# An antibody against a DUF2203 domain protein

Let's begin with a leucine. It sits between two aspartates on a loop of our target, a DUF2203 domain-containing protein from Actinomycetota, placing a greasy side chain amid negative charge. Our binder is an antibody Fv, with each chain numbered sequentially. Every structure and binding outcome here comes from prediction, not measurement.

The target sequence: MPDRMFTPAEANSALSEVRPAAERLVGVRRRMRELEHTQGALVTAIGGNGGGYAASDLNAAQTELLGLADVAVACVGRLEEIGVVVKDLDTGLLDFPACRPGPDGELAEVELCWQVGEATVSQWHVPGEGFAGRKPIDWDE

The starting heavy and light chains: VH: QVQLKQSGPGLVQPSQSLSITCTVSGFSLTDYSVHWVRQSPGKGLEWLGLINYDGTTYYSPAFISRLSISEDNSKSQVFFKMNSLQADDTAIYFCARDNDEYKYGGMAYWGQGTSVTVSS VL: DIVMTQSQKFMSTTVGDRVSITCKASQNVAKYIAWYQQKPGQSPKLLIYSASKRATGVPDRFTGSGSGTDFTLTISNMQSEDLADYFCQQLFYYTRLTFGGGTKLEIK

The predicted pose of the binder on its target:
């Protein structure tokens, strides 16, 4: 049951909606990583000396972390609603399900590949090959 | 075929260092992250840290003060070093590689494990 | 801290039965859950990732479900080779890729 299949043109057209959500996701994930480090350090400090000062900082970090997690979930949800697959939450690596003419003329399922920071959807790969298997798009339909 | 093979000593004295080498084949360390996980009866499975495909390291906060992960891409090797071992560090230590399709989509390939005993 | 709780430490089952193993996250992890199988003396084997996707070579009788905080691994038509330990792991909170405590399947 295919959800959405993209042509290269459709994937590039969808970037106006995809890019803002993906950029927000990457930024939110970076802040979450920062807070996870802070929260870990505060838990170690509280366990070591039971300091009351550190408890309010731990609560603030935890509250912010949970709020950012909700935003990240929403960003992933929006991307999936558009039909895009999130492959790497931290770099914003996304795949657009697509079909490409094979050597025998039959359409093969492939993945159009885009990462936050790239201007356009210009690469594709065979499912399972990921970023390392990227090739320039060589079809229009 | 993807393989991760581990070497290193199985017996360590208290307060000494543990060093394990994970030699990989069937993939490039410049394409995938390698994680370290340990397993003990008392604490189950614990994630320790990783070295990312770009060489950046990330450590669990509980281990960051005594854990070092590094690599030599030319030899396809990842190095794990943990200092100041105590009895509760007795565990089986694993290296593992990311899933082919998803970053952080689970650890799809595992080393055979290195059984480490810390005895006085 | 992100705690993954598998409340059933042991489960008794019979070949042919349907078994459901649960995992609860202390915080929202979206769909970023993996399930592993481990047999004695072996390394963990990835079964399910992204809550519901089967890893390569995993039989169709293994299905994963859930989102957010509540997750289930279901084994339909239980086989004798499925007797093992099963672990969940969250992969949403980056520096703490936390595992559940495990569930051991045993023969009744």
């Amino acid at each position: 049951m295919p959800d959405r299949m993209f042509t290269p043109a459709e994937a590039n057209s969808a970037l106006s909606e995809v890019r803002p959500a993906a950029e927000r996701l990457v930024g939110v994930r970076r802040r979450m990583r920062e807070l996870e480090h802070t929260q870990g350090a505060l838990v170690t400090a509280i366990g070591g000396n039971g300091g009351g000062y550190a408890a309010s900082d731990l609560n603030a970090a935890q509250t912010e972390l949970l709020g950012l997690a909700d935003v990240a979930v929403a960003c992933v949800g929006r991307l999936e609603e558009i039909g895009v697959v999130v492959k790497d939450l931290d770099t914003g690596l996304l795949d657009f399900p697509a079909c490409r003419p094979g050597p025998d003329g039959e359409l093969a399922e492939v993945e159009l590949c885009w990462q936050v920071g790239e201007a356009t959807v210009s690469q594709w790969h065979v499912p399972g090959e990921g970023f390392a298997g990227r090739k320039p798009i060589d079809w229009d339909e | 075929q993807v393989q991760l093979k581990q070497s290193g000593p199985g017996l360590v004295q208290p307060s000494q260092s543990l060093s394990i080498t994970c030699t990989v084949s069937g993939f490039s360390l410049t394409d995938y992250s390698v994680h370290w996980v340990r397993q003990s009866p008392g604490k189950g499975l614990e994630w320790l840290g990783l070295i990312n495909y770009d060489g950046t390291t990330y450590y669990s906060p509980a281990f960051i003060s005594r854990l070092s992960i590094s690599e030599d891409n030319s030899k396809s090797q990842v190095f794990f070093k943990m200092n100041s071992l105590q009895a509760d560090d007795t565990a089986i230590y694993f290296c593992a590689r990311d899933n082919d399709e998803y970053k952080y989509g689970g650890m799809a390939y595992w080393g055979q494990g290195t059984s480490v005993t810390v005895s006085s | 801290d992100i705690v993954m709780t598998q409340s059933q430490k042991f489960m008794s089952t019979t070949v042919g039965d349907r078994v459901s193993i649960t995992c609860k996250a202390s915080q929202n992890v979206a769909k970023y859950i993996a399930w592993y199988q481990q047999k004695p003396g072996q390394s963990p084997k990835l079964l399910i990732y992204s809550a519901s996707k089967r890893a390569t070579g995993v039989p169709d009788r293994f299905t994963g479900s859930g989102s957010g905080t509540d997750f289930t691994l279901t084994i339909s038509n239980m086989q004798s080779e499925d007797l093992a330990d099963y672990f969940c792991q969250q992969l949403f909170y980056y520096t703490r890729l936390t595992f559940g405590g495990g569930t051991k399947l045993e023969i009744k």

That leucine is target L89, between D88 and D90. Heavy CDR-H3 lies along this loop and the strand leading into it, while light CDR-L3 rests on helices carrying target R29, M32, E36 and A69. At each step, a script makes substitutions in the best design so far, which we call the parent sequence.

## CDR-L3 and the helical face

We start with heavy K103Y and light F92R, and the variant is predicted to bind far more weakly. In the parent, heavy K103 forms a salt bridge with target D88, and light F92 packs against target A69, V73 and L89. Removing one charge and putting another on a hydrophobic patch could both hurt, but the variant has no reliable pose to inspect.

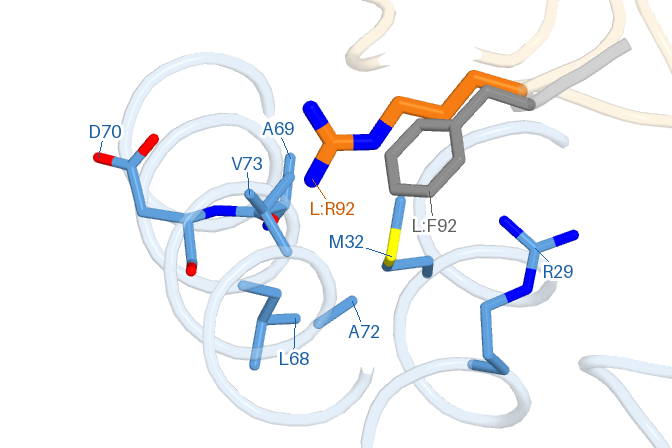
Light F92R, overlaid on the parent's pose near target R29, A69 and V73, with the old side chain gray, the new one orange and target residues blue. Only one of the repeated predictions is pictured each time, with dashes for its possible hydrogen bonds; the discussion ignores those that don't recur across predictions.

Next comes light Y93H, which ranks about level, so the parent stays. The tyrosine lies against target M32, L65 and A69, whereas the smaller histidine only grazes M32, E36 and A69. Looser packing here carries no evident cost.

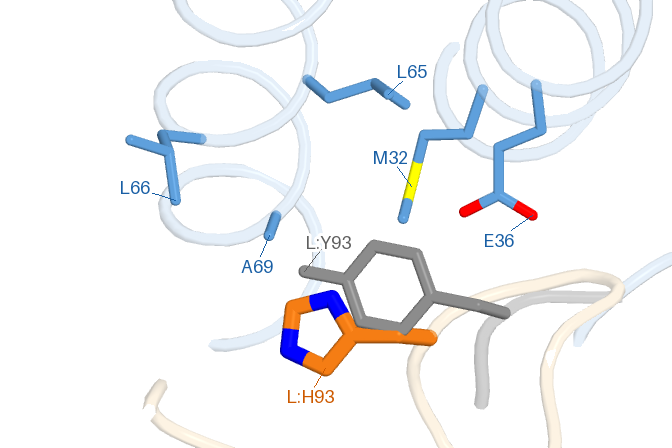
Light Y93H beside target M32, E36, L65 and A69.

Heavy D31L with light F92L also leaves predicted binding about where it was, and neither is kept. Heavy position 31 has no lasting contact either way. Light L92 gives up the ring's packing but retains the backbone hydrogen bond to target R29. Meanwhile, heavy E101 gains a salt bridge to target K87 and light A30 meets target V73, which may compensate.

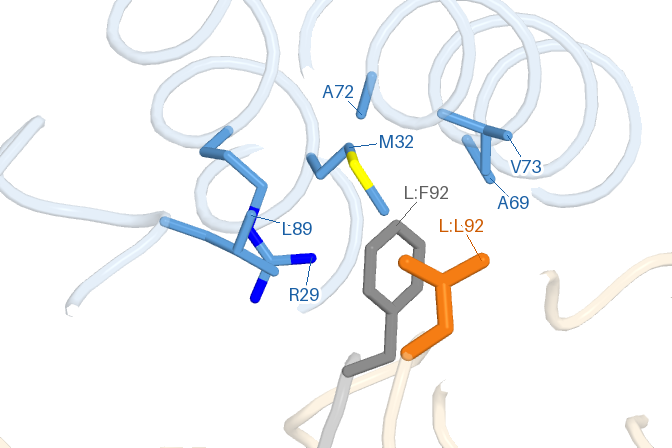
Light F92L among target R29, A69, V73 and L89.

Pairing heavy Y102I with light F92N gives a large predicted loss. Two rings go at once, one from target V85 and K87, the other from the patch around target V73. Polar asparagine seems a poor match for that patch, though with no dependable pose we cannot divide the blame.

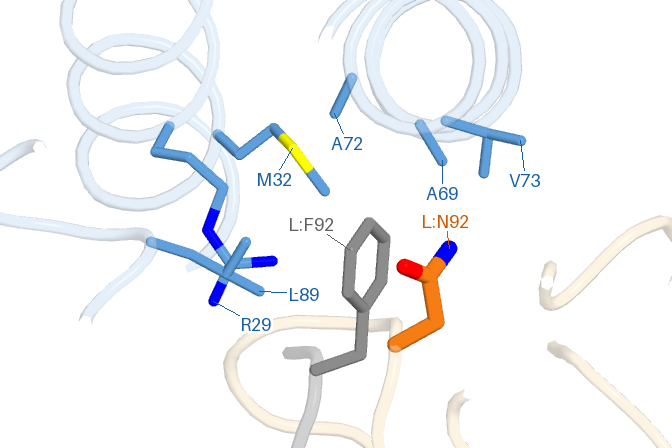
Light F92N near target A69, A72, V73 and L89.

Now take heavy D31L alone, which is computed to be neutral and is dropped. Neither side chain holds on to the target. This suggests that light F92L was tolerated earlier without any rescue from this partner.

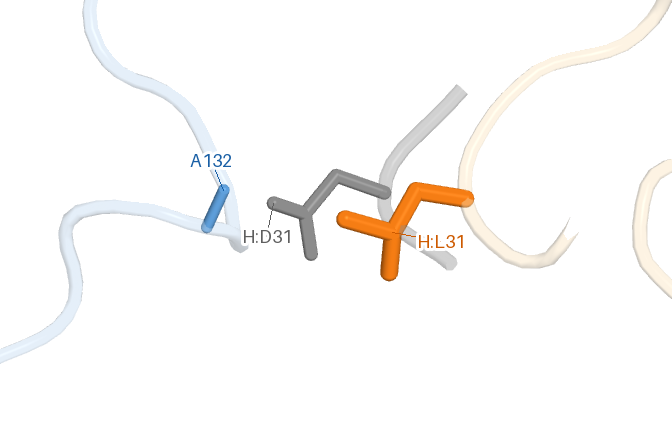
Heavy D31L near target A132.

Light Y93W with light Y94Q is predicted to bind more tightly. Tryptophan keeps the contacts with target M32, L65 and A69 and extends to L66, as a broad ring can on a hydrophobic surface. At light 94, the tyrosine lay against target R33 and D90; glutamine instead packs against R29 and hydrogen-bonds to its backbone. Either could supply the gain, and both enter the parent sequence.

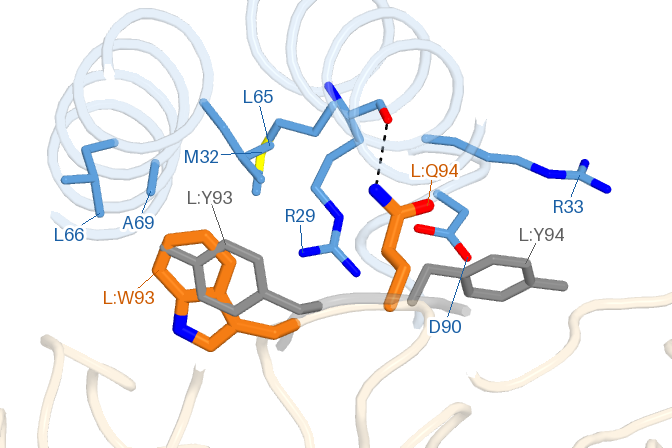
Light Y93W and Y94Q with target R29, M32, R33, L65, L66 and A69.

## Around the acidic loop

Heavy Y102G ranks much the same as this new parent and is not retained. Glycine scarcely reaches target K87, and the packing on V85 disappears. Neighboring heavy K103 also loses its backbone bond to K87 and its contact with D88, while light R96 gains a salt bridge to target E36. The ring looks dispensable, which hints that asparagine was the larger problem in the earlier pair.

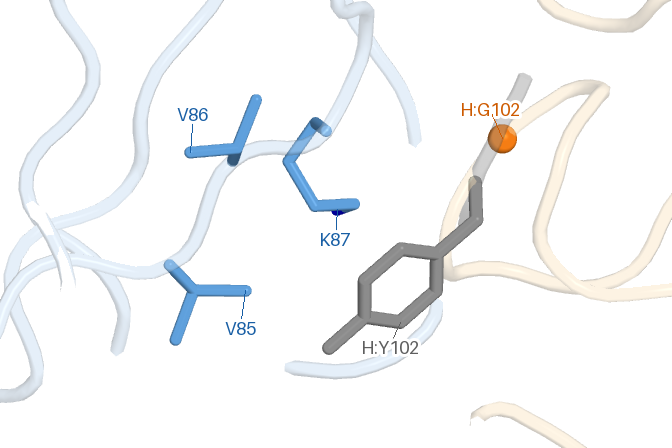
Heavy Y102G beside target V85, V86 and K87.

The next step, light Y32F with light Q94D, is computed to be unfavorable. Phenylalanine still rests on target L89, as tyrosine did. Aspartate forms salt bridges with target R29 and R33, but loses the bond to the R29 backbone and sits near negatively charged D90. Those costs may outweigh the bridges, although the missing hydroxyl at light 32 could also matter.

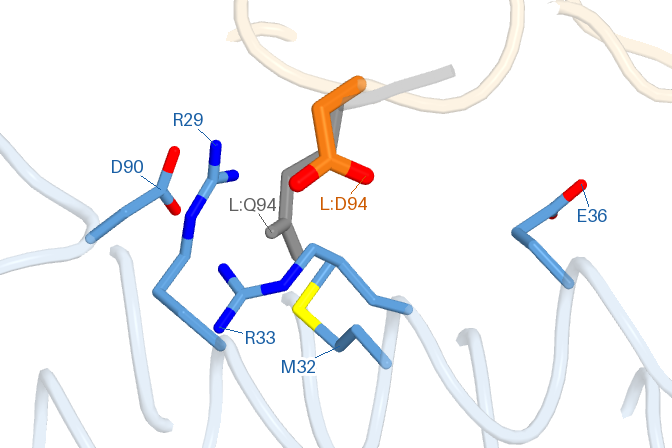
Light Q94D among target R29, R33 and D90.

With heavy K103E and light T95K, the design ranks far lower. In this parent, heavy K103 bonds backbone to backbone with target K87, packs on D88 and forms a salt bridge with D90. Glutamate replaces all that with like charge beside both aspartates. Light T95 hydrogen-bonds to target E36 through backbone and side chain, whereas lysine hardly meets it despite its opposite charge. Both changes plausibly contribute.

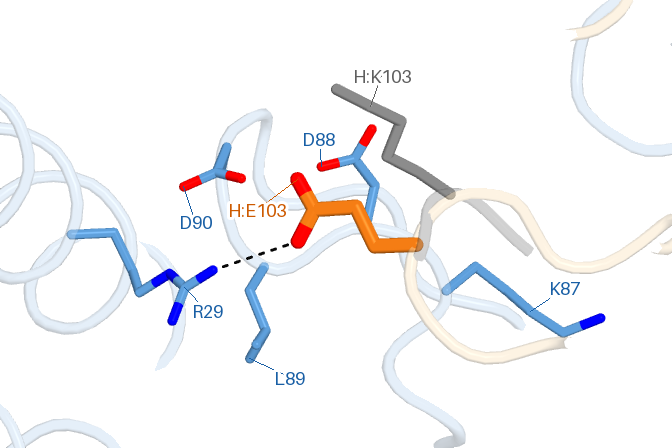
Heavy K103E beside target K87, D88, L89 and D90.

Heavy K103G, on its own, brings a predicted loss. Glycine makes no sustained contact, and other interactions slip too: heavy Y102 leaves target V85, heavy Y104 shifts from target D90 to D88, and light Q94 loses its bond to the target R29 backbone. I infer that the lysine helps seat the loop, consistent with the losses in the tyrosine and glutamate variants.

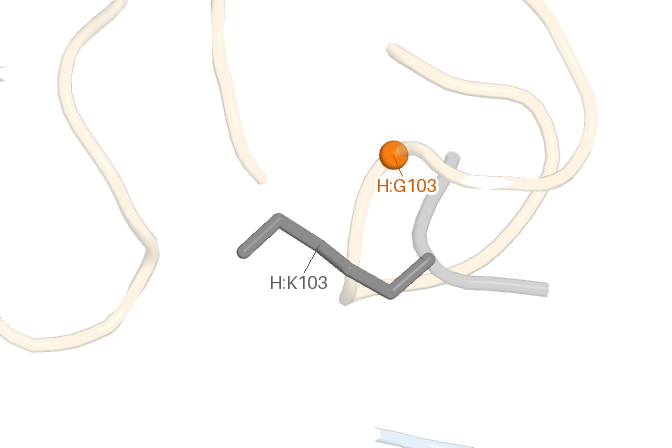
Heavy K103G, with the parent overlaid on the new pose and no target residue near enough to draw.

## CDR-H2 and CDR-H3

Heavy T57E makes no appreciable difference to the ranking, so we keep the parent. Neither threonine nor glutamate engages the target steadily. Contacts appear elsewhere, including heavy P61 against target G40, without a predicted benefit.

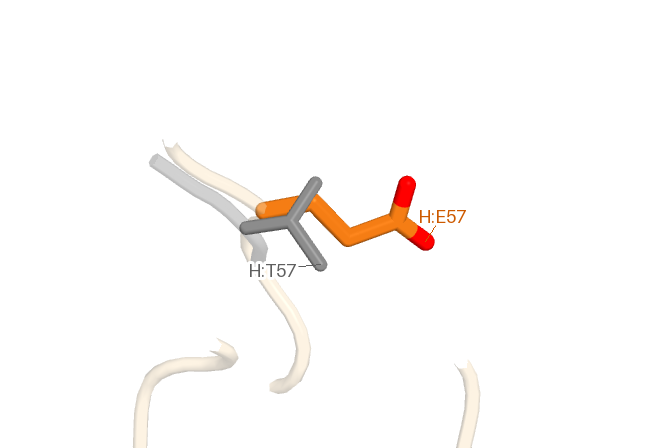
Heavy T57E, with no target residue near enough to draw.

Combining heavy Y104K with light F92Y is computed to be strongly unfavorable. Heavy Y104 both packs against and hydrogen-bonds to target D90, a fit that flexible lysine may not reproduce. At light 92, tyrosine adds a hydroxyl where the ring meets target A69, A72, V73 and L89. No trustworthy pose emerges, so either explanation remains conjecture.

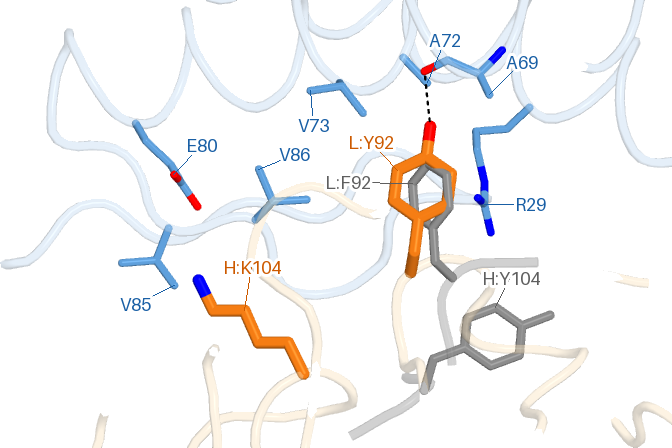
Light F92Y and heavy Y104K, with target R29, A69, V73, E80 and V85.

The single substitution heavy Y53R yields a predicted gain. This CDR-H2 tyrosine hydrogen-bonds to target D88; arginine instead hydrogen-bonds to Q115 and packs against F131. Its long side chain and flat, charged tip probably suit this polar and aromatic corner, even without a salt bridge to D88. We carry heavy R53 forward in the parent sequence.

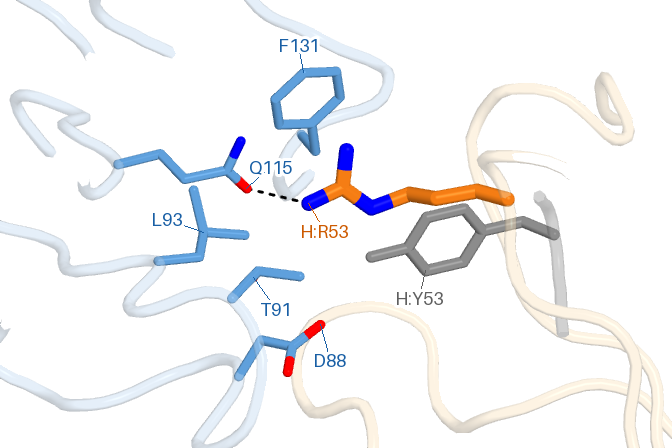
Heavy Y53R among target D88, T91, Q115 and F131.

## Where the CDR3 loops meet the target

Heavy G105A with light F92L ranks lower. Heavy position 105 stays out of steady contact, while light L92 keeps its backbone bond to target R29 but loses packing on M32, A69 and V73. Heavy R53 also moves from target F131 toward D88 and T91, and heavy E101 loses its salt bridge to target K87. Since leucine was tolerated before, the alanine may be reshaping CDR-H3, or this parent may depend more on the ring.

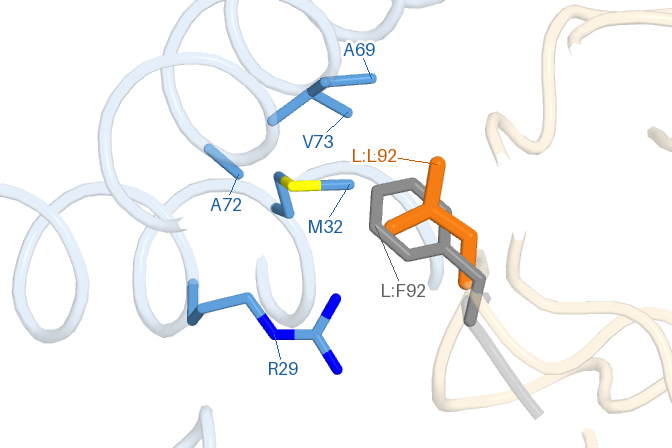
Light F92L beside target R29, M32, A69 and V73.

For heavy E101Q with light Q94R, the predicted loss is large. Heavy E101 has a salt bridge to target K87 and a hydrogen bond to the G128 backbone; glutamine trades these for a bond to the A132 backbone. Light Q94 hydrogen-bonds to target R29, R33 and E36, whereas arginine gains a salt bridge to D90 but brings like charge beside R33. Heavy R53 also lets go of target Q115 and F131. We cannot separate the two substitutions' effects.

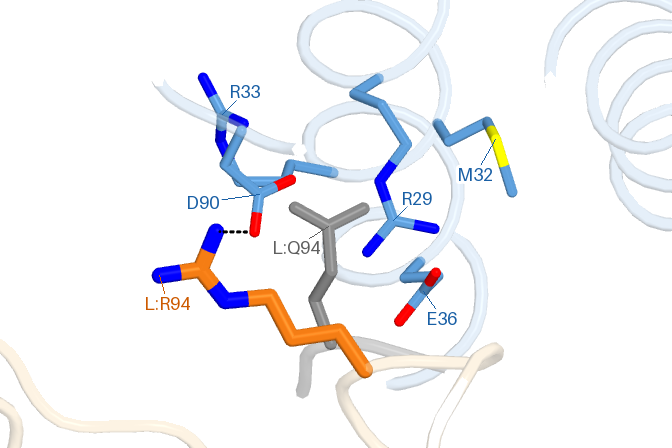
Light Q94R among target R29, R33, E36 and D90.

## What the target wants

The best design carries heavy Y53R, light Y93W and light Y94Q. It ranks far higher than the start, and its interface is confidently predicted.

Its sequence: VH: QVQLKQSGPGLVQPSQSLSITCTVSGFSLTDYSVHWVRQSPGKGLEWLGLINRDGTTYYSPAFISRLSISEDNSKSQVFFKMNSLQADDTAIYFCARDNDEYKYGGMAYWGQGTSVTVSS VL: DIVMTQSQKFMSTTVGDRVSITCKASQNVAKYIAWYQQKPGQSPKLLIYSASKRATGVPDRFTGSGSGTDFTLTISNMQSEDLADYFCQQLFWQTRLTFGGGTKLEIK

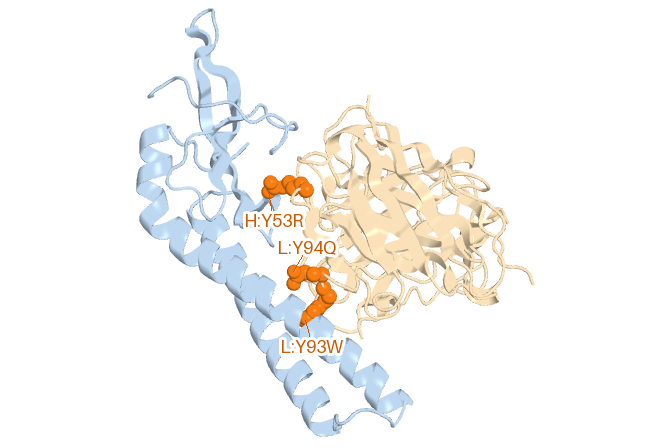
The final complex, with the target pale blue, the binder pale orange and the side chains changed from the start shown as orange spheres.

On the helices, the predictions favor hydrophobic side chains: phenylalanine at light 92 against target M32, A69 and V73, and tryptophan at light 93 reaching L65 and L66. Beside them, they favor neutral hydrogen-bonding residues, with glutamine at light 94 amid the mixed charges of target R29, R33 and D90, and threonine at light 95 facing E36. These preferences rest largely on paired substitutions.

The isolated evidence is in the heavy chain, where the predictions favor lysine at 103 against the target's acidic loop and arginine at 53 reaching target Q115 and F131. More tentatively, they support keeping heavy E101 opposite target K87 and heavy Y104 on target L89 and D90. Heavy 31, 57 and 102 tolerate the changes tried alone.

The patterns to avoid are polar or charged groups at light 92, either charge at light 94, and loss of the positive charge at heavy 103. Added salt bridges are no guarantee here, because a charge that finds a partner often finds a like charge beside it.